User: The target is the bacterial peptide methionine sulfoxide reductase MsrB, which repairs oxidized methionine. What site does this 65-residue minibinder occupy?

Target sequence: MSNKSKEELKKELSPESYYVTQESGTERPFTGQYWDHVEDGIYTCICCGETLFKSETKFDAGCGWPSFYEAANNNKINELEDHSLSRVRTEIRCSKCDAHLGHVFTDGPQPTGLRYCVNSAALGFNKETSSS

Starting binder: GGSPAENEALARELRRKYPEDVEKALEYVRDKSDAEVERALEMWRNEIPPKEVRGYEAAIRRARQ

Here is the predicted structure of the unmutated complex.
């Protein structure tokens, strides 16, 4: 998948996914499809398909958004300062297509101490296809 | 911060504006310990506006009575 124009994304994405990824919006807690999602697999950028997180690093932070303690690949996530709330936060974006994903915090669990707090609306999911 | 009456008003406004969100939050915390609830509230202080956090807190504490 190549980077799509904003016009293409607006046609292809739900209004909420466009709002989150292209306008740096945040979904309401507990409303996204992945905060309580437990299937094994790979979480991808909904805009460009890049692999961003793996189910193995997902944990229940108890906050109402999908949370990961580690990215699938460090070079697929860009970090930026965000001053849009009363506290300074570290925004995370897809490095390939610049979609807004959410924020990363340092209050996460071992082994990394990190909590990538990601909007479900910015993610797609590819289920692990294993024989059983 | 805030008075009990103010916090209850914030909870009512939150439930009016985002009823499904609040209901899912209340369902999620139903079987959680007080310590787990406090951790969630602290994380929300980094994620959402302070008045909304107070609204969630008031709604959660009322429901857990």
């Amino acid at each position: 998948m190549s980077n799509k124009s904003k016009e293409e994304l607006k046609k292809e994405l739900s209004p909420e996914s466009y709002y989150v990824t292209q306008e740096s919006g945040t979904e309401r807690p507990f409303t996204g499809q992945y905060w309580d999602h437990v299937e094994d697999g790979i979480y991808t950028c909904i805009c460009c398909g890049e692999t961003l997180f793996k189910s193995e690093t997902k944990f229940d932070a108890g906050c109402g958004w999908p949370s990961f303690y580690e990215a699938a690949n460090n070079n697929k996530i860009n970090e930026l300062e965000d001053h849009s709330l009363s506290r300074v936060r570290t925004e995370i974006r897809c490095s390939k297509c610049d979609a807004h994903l959410g924020h990363v915090f340092t209050d996460g669990p071992q082994p990394t101490g990190l909590r990538y707090c990601v909007n479900s609306a910015a993610l797609g999911f590819n289920k692990e296809t294993s024989s059983s | 911060g805030g008075s009990p009456a103010e916090n209850e008003a914030l909870a009512r406004e939150l439930r009016r504006k985002y009823p499904e969100d609040v209901e899912k939050a209340l369902e999620y915390v139903r079987d959680k310990s007080d310590a787990e609830v406090e951790r969630a509230l602290e994380m929300w202080r980094n994620e959402i506006p302070p008045k909304e956090v107070r609204g969630y807190e008031a709604a959660i504490r009322r429901a857990r009575q």

Model: All structures and changes in binding discussed here are computed, with none confirmed by measurement. The site is mostly loops, where target P29, F30, W35, C63 and W65 offer nonpolar surface, joined by F105 on a strand. Target R28, R87, R89 and R115 supply positive charge, and D107 negative charge. Binder helix 2 lies against F30, while helix 3 covers W65 and F105.

User: The first trial is N46D+I48M. Binder N46, in helix 3, hydrogen-bonds to target R87 and touches F105; loop residue I48 touches target W65. Where does the variant stand against the start, our reference?

Model: Far ahead in predicted binding, so it becomes the reference. D46 keeps F105, forms a salt bridge with R87 and hydrogen-bonds through its backbone to target R89. M48 reaches target P29 as well as W65. Charge pairing, wider nonpolar contact or both may contribute.

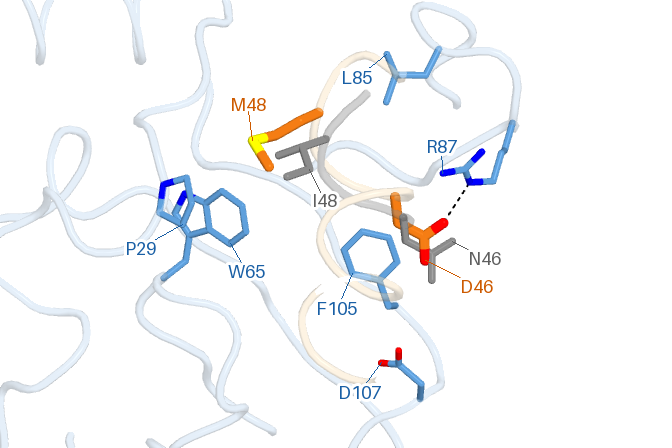
N46D+I48M near target P29, W65 and R87, with old side chains gray, new ones orange and target residues blue. Only one of the repeated predictions is pictured each time, with dashes for its possible hydrogen bonds; the text counts only contacts that most of the models share.

User: In binder helix 3, M43 touches target A61, C63 and R115, while E47 meets target W65, F105 and C117 and pairs with R89 and R115. Which binds more tightly, M43I+E47I or the reference?

Model: Neither; they are predicted to be about equivalent, and the reference stays. I43 gives up A61, and I47 keeps the nonpolar contacts without the salt bridges, suggesting those bridges are dispensable.

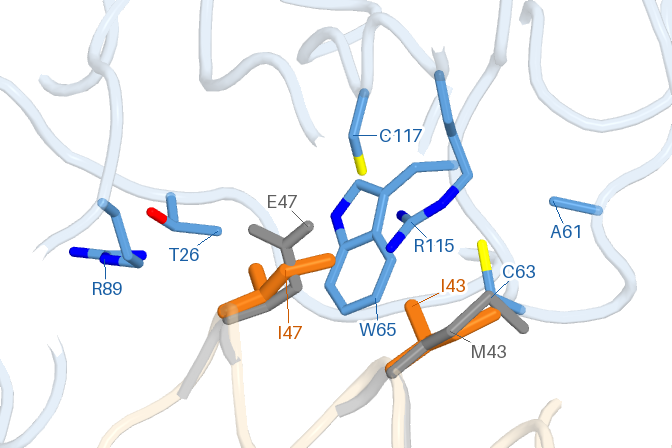
M43I+E47I among target C63, W65, R89 and R115.

User: Binder Y28, in helix 2, rests against target F30, W35 and G62. R39, in helix 3, pairs with target D107 near R115. After Y28S+R39Y, how well does it bind?

Model: Less well than before, by prediction. S28 retains only F30, Y39 merely grazes target A61 and D107, and binder K24 leaves F30. Losing aromatic surface or the salt bridge may outweigh a new hydrogen bond from binder E47 to target H103.

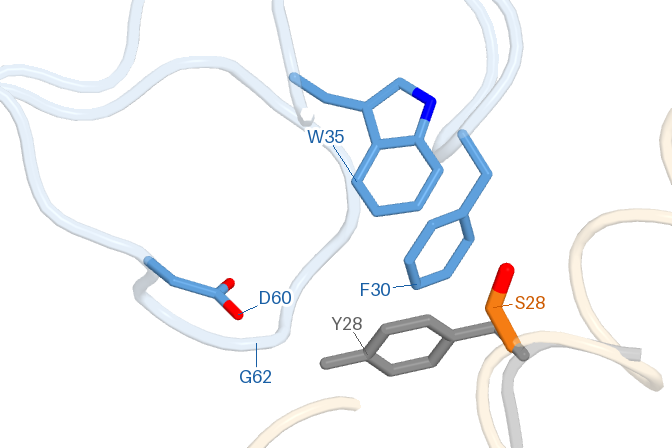
Y28S beside target F30, W35 and G62.

User: Binder V29, in helix 2, has no lasting target contact. W44, in helix 3, touches target P29, F30 and W65 and hydrogen-bonds to the C63 backbone. Predict the consequence of V29L+W44F.

Model: Stronger engagement is expected, and both replacements carry forward. L29 reaches F30, while F44 keeps the nonpolar contacts without the hydrogen bond. Binder D46 also pairs with target R115, and E47 hydrogen-bonds to target H103. The longer leucine and smaller ring may fit together better around F30.

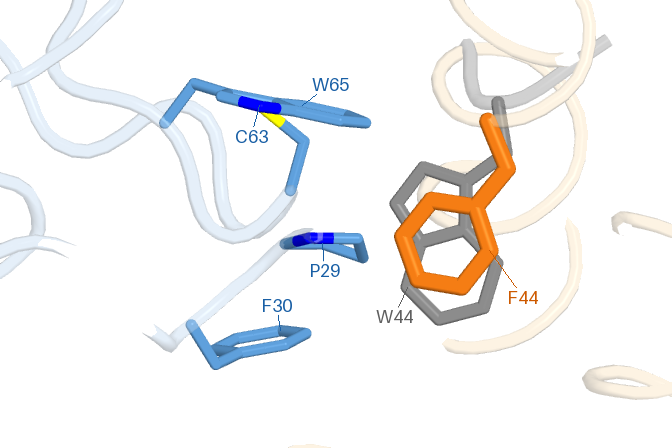
W44F beside target P29, F30, C63 and W65.

User: Next is M43I+D46I. Binder M43 touches target A61, C63 and R115; D46 bridges target R87 and R115, touches F105 and bonds to R89. Where does this variant stand?

Model: Behind the reference, by prediction. I43 trades A61 for target W65. I46 keeps F105 and R89 but loses the salt bridges, and binder E47 loses its bond to target H103. A branched, nonpolar side chain at 46 may sit poorly among these arginines.

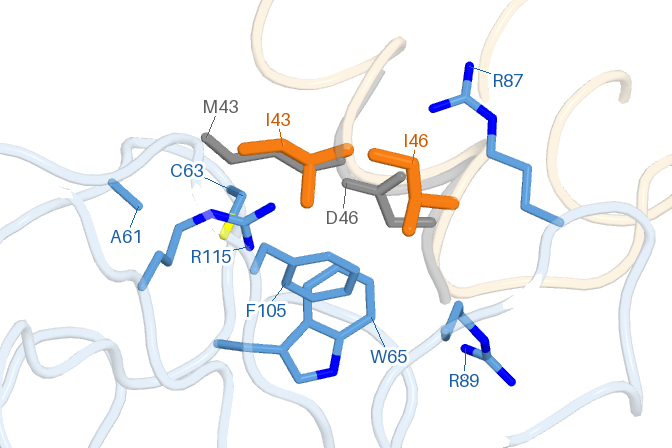
M43I+D46I near target C63, R87, R89 and R115.

User: Binder Y28 lies against target F30 and W35, and Y56, in helix 4, against target P29. Compare Y28R+Y56M with the reference: which binds more tightly?

Model: The reference does, by a wide predicted margin. The new arginine keeps only F30, M56 scarcely reaches P29, and binder L29 leaves F30. Binder E42 gains a salt bridge with target R87, but that apparently cannot make up for thinner coverage of the nonpolar loops.

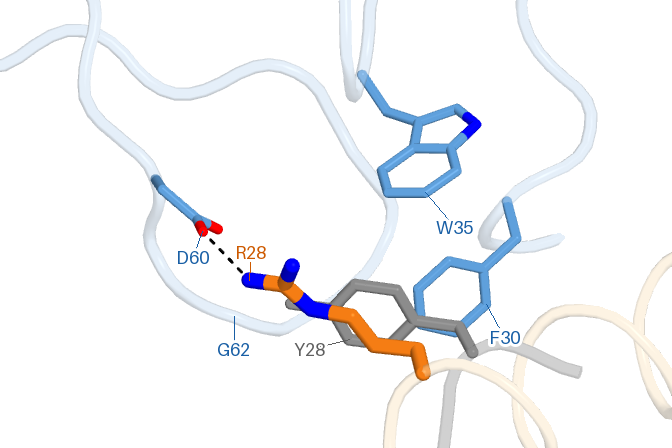
Binder Y28R beside target F30 and W35.

User: Binder R39 now only brushes target D107, and M43 still meets target A61, C63 and R115. After R39G+M43Y, how well does it bind?

Model: It is expected to bind less well. G39 has no stable contact, and Y43 keeps methionine's partners, so the contacts explain little. Glycine might loosen the helix, or tyrosine might be too bulky.

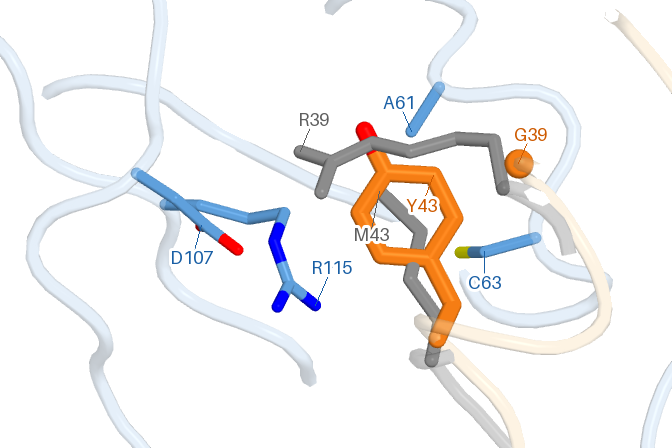
R39G+M43Y near target A61, C63, D107 and R115.

User: Binder D34, in helix 3, makes no lasting contact, while D46 pairs with target R87 and R115 and touches F105. Predict the consequence of D34E+D46G.

Model: Essentially no change in engagement is predicted, so the reference stays. E34 also finds no partner, and G46 keeps only the backbone hydrogen bond to target R89. The aspartate's salt bridges may matter less than they appear to.

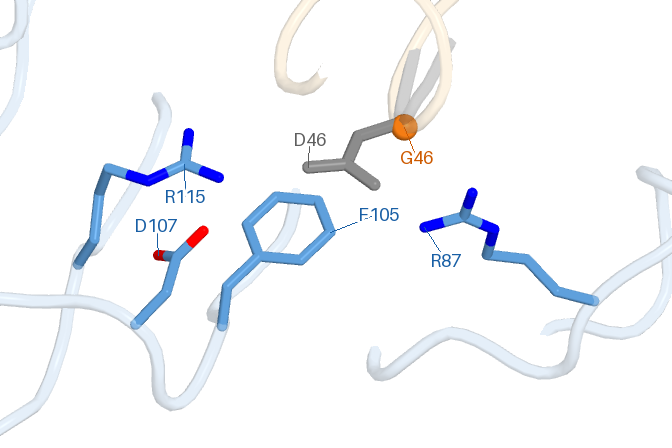
D46G near target R87, F105 and R115.

User: M43E+D46K puts an acid where binder M43 touches target A61, C63 and R115, and a base where D46 pairs with target R87 and R115, close to D107. Where does it stand?

Model: Behind the reference in computed binding. E43 pairs with R115 but loses A61 and sits near D107; K46 pairs with D107 but sits near R115. Each new attraction comes with a like charge nearby, which may cancel its benefit.

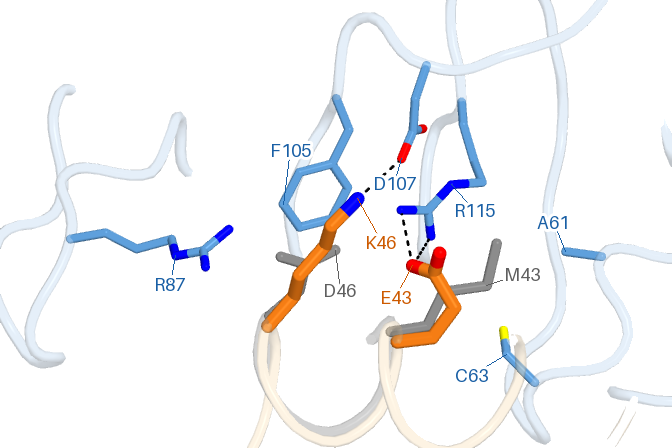
M43E+D46K among target C63, R87, D107 and R115.

User: Binder Y28 contacts target F30 and W35, and F44 contacts target P29, F30 and W65. Which binds more tightly, Y28F+F44A or the reference?

Model: The reference is predicted to, by far. F28 keeps tyrosine's partners and adds target G62, but A44 only skims W65, and binder L29 loses F30. The gap left by the ring at 44 is the likelier cause, though the two replacements are not separated.

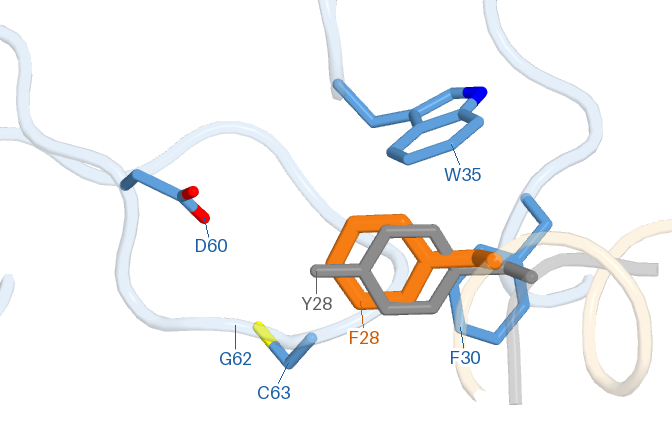
Y28F beside target F30, W35 and G62.

User: Binder M43 rests on target A61, C63 and R115, and G55, in helix 4, has no stable contact. After M43I+G55A, how well does it bind?

Model: Better than before, by prediction, and this becomes the reference. I43 exchanges A61 for target W65, A55 still has no partner, and binder E47 loses its bond to target H103. Isoleucine may fit W65 well, and alanine may steady the helix. Earlier pairs containing M43I bring no gain, so it cannot take the credit alone.

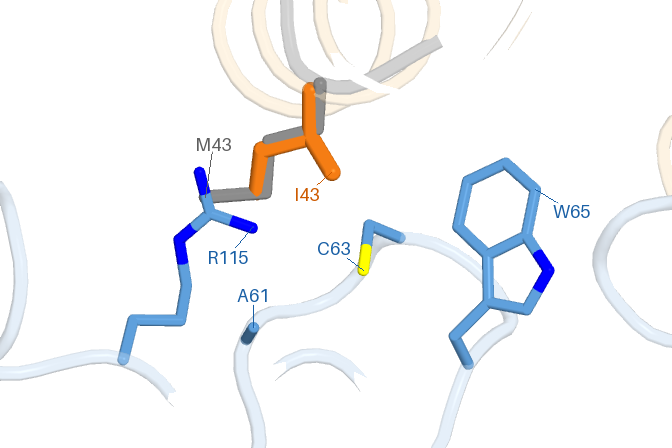
M43I among target A61, C63, W65 and R115.

User: Binder E47 touches target W65, F105 and C117 and pairs with R89, while Y56 covers target P29. Predict the consequence of E47D+Y56A.

Model: Much weaker engagement is expected. D47 pairs with target R89 and R115 but no longer reaches C117, and A56 leaves P29. Other contacts shift too, with binder K24 moving from target F30 to W35. Shortening both side chains probably costs more packing than an extra salt bridge repays.

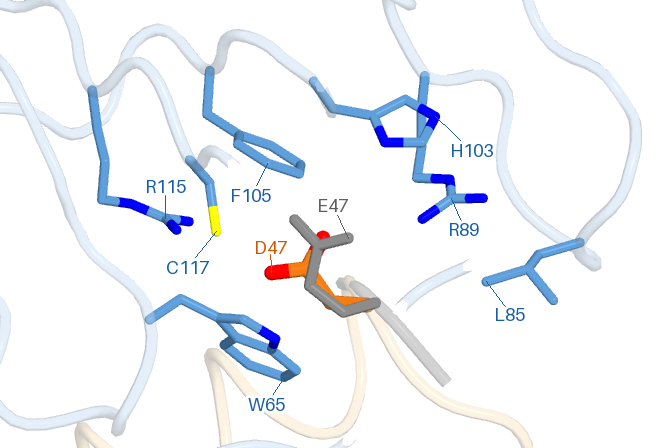
E47D near target W65, R89, F105, R115 and C117.

User: In the binder's loops, Y18 leans on target R28, and P49 just brushes target L85. Where does Y18I+P49Q stand?

Model: Far behind the reference in predicted binding. I18 loses R28, although Q49 settles against L85 and binder E52 pairs with target R28. The loss may come from removing a ring beside that arginine, or from freeing a loop that proline holds rigid.

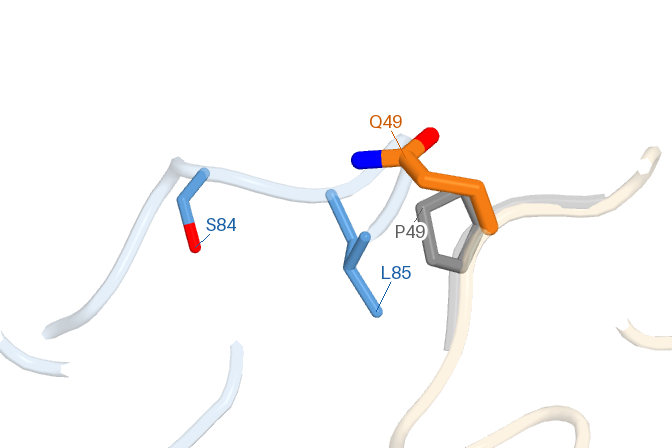
P49Q beside target S84 and L85.

User: Binder D46 pairs with target R87 and R115, and E47 with target R89 while lying on W65, F105 and C117. Which binds more tightly, D46A+E47Y or the reference?

Model: The reference, and the computed gap is large. A46 keeps F105 and the backbone bond to R89. Y47 adds target T26, H103 and a hydrogen bond to the C117 backbone, yet neither position forms a salt bridge. Removing both acids may be too costly here, or tyrosine may crowd the site.

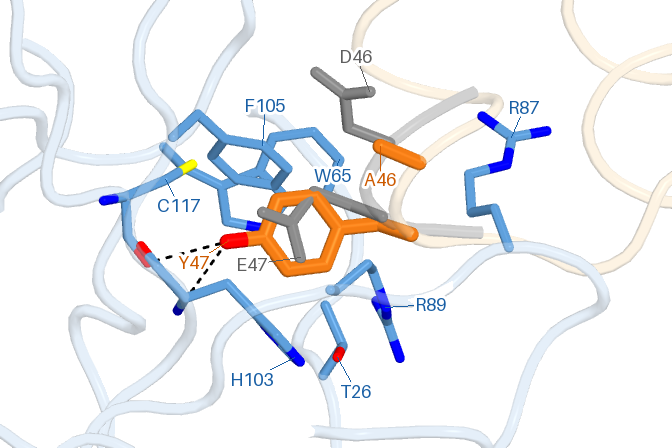
D46A+E47Y among target W65, R87, R89, H103 and F105.

User: Binder K24, in helix 2, touches target F30, and R45, in helix 3, grazes target L85. After K24T+R45L, how well does it bind?

Model: It is predicted to bind less well. Both new residues keep the same partners, while binder D21 stops packing against target R28 and F44 and E47 gain contacts. That offers no clear explanation, though threonine is generally less suited to a helix.

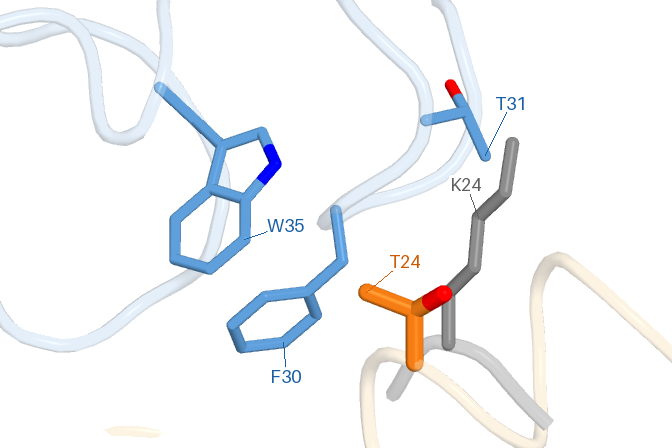
K24T near target F30, T31 and W35.

User: Binder E47 lies on target W65, F105 and C117 and pairs with R89; A58, in helix 4, has no lasting contact. Predict the consequence of E47L+A58V.

Model: Engagement is expected to be about the same, and the reference stays. L47 keeps the nonpolar partners without the salt bridge, and V58 gains none. As with isoleucine, filling this space seems to matter more than charge, at least while binder D46 remains.

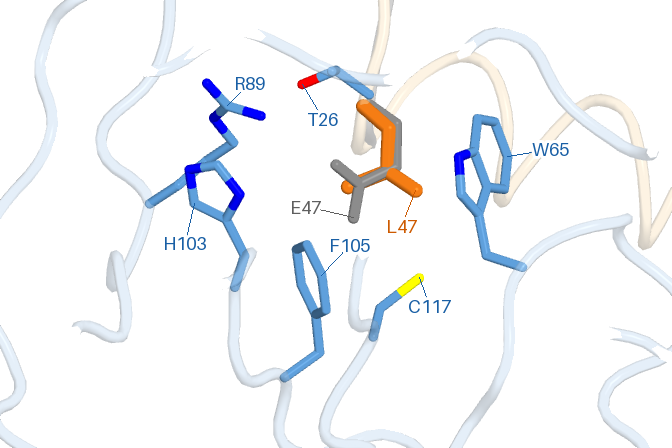
E47L among target W65, R89, F105 and C117.

User: Binder D21, in helix 2, pairs with target R28 and touches T31. I43 meets target C63, W65 and R115. Where does D21Q+I43W stand?

Model: Far behind the reference, by prediction. Q21 keeps only T31, and W43 trades W65 for target A61. Binder K24 also leaves target F30, and R39 loses its current pairing with target D107. The missing salt bridges, tryptophan's bulk or both could be responsible.

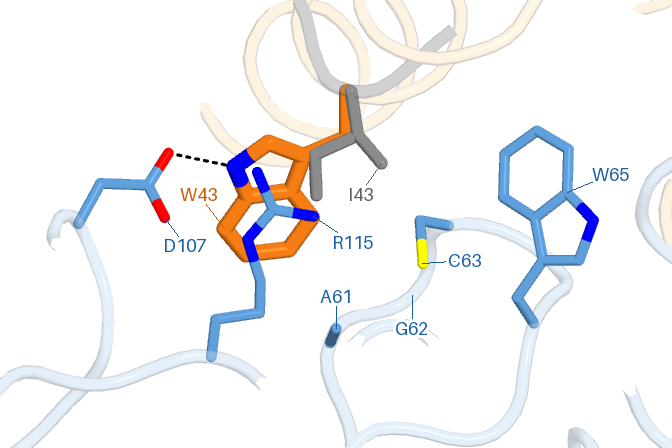
I43W near target A61, C63, W65 and R115.

User: Binder D21 pairs with target R28 beside T31, and R39 with target D107 near R115. Which binds more tightly, D21E+R39I or the reference?

Model: The reference is predicted to bind much more tightly. E21 keeps its salt bridge and adds target P29, whereas I39 only grazes target A61. Binder E42 and E52 gain bridges to target R87 and R28, so the contacts hardly explain a drop this large. Losing the D107 pairing or lengthening the acid may contribute.

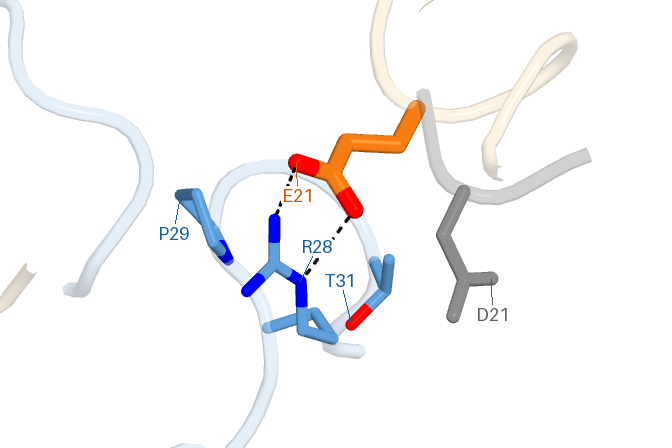
D21E beside target R28, P29 and T31.

User: Which design comes out best overall?

Model: The one carrying V29L+M43I+W44F+N46D+I48M+G55A. It is predicted to bind far better than the start, with a confidently modelled interface.

Final binder: GGSPAENEALARELRRKYPEDVEKALEYLRDKSDAEVERALEIFRDEMPPKEVRAYEAAIRRARQ

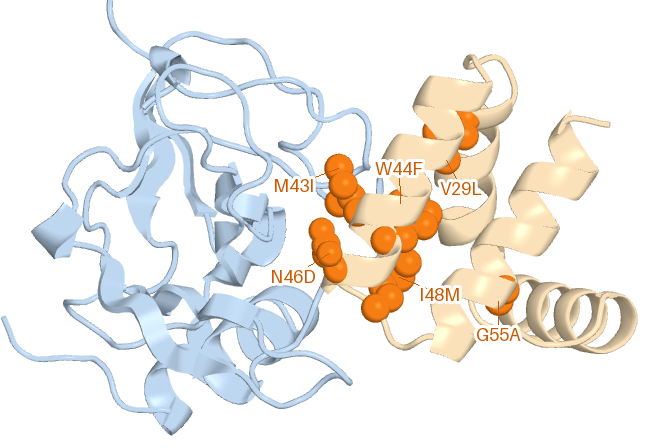
The whole final complex, with the target pale blue, the binder pale orange and side chains that differ from the start as orange spheres.

User: What does this target want from a binder?

Model: The predictions favor close nonpolar coverage of target P29, F30, W35 and W65, using aromatic rings at binder positions 28, 44 and 56, leucine at 29, isoleucine at 43 and methionine at 48. Position 47 needs enough length to reach target C117, and glutamate, leucine or isoleucine all serve.

Around that core, they favor binder Y18 and D21 against target R28, binder R39 near target D107, and an acid at either 46 or 47 facing the target's arginines. They disfavor trimming the rings to small side chains, large aromatics at 43 or 47, and isoleucine or lysine at 46. Because every trial pairs two replacements, each single-position preference remains an inference.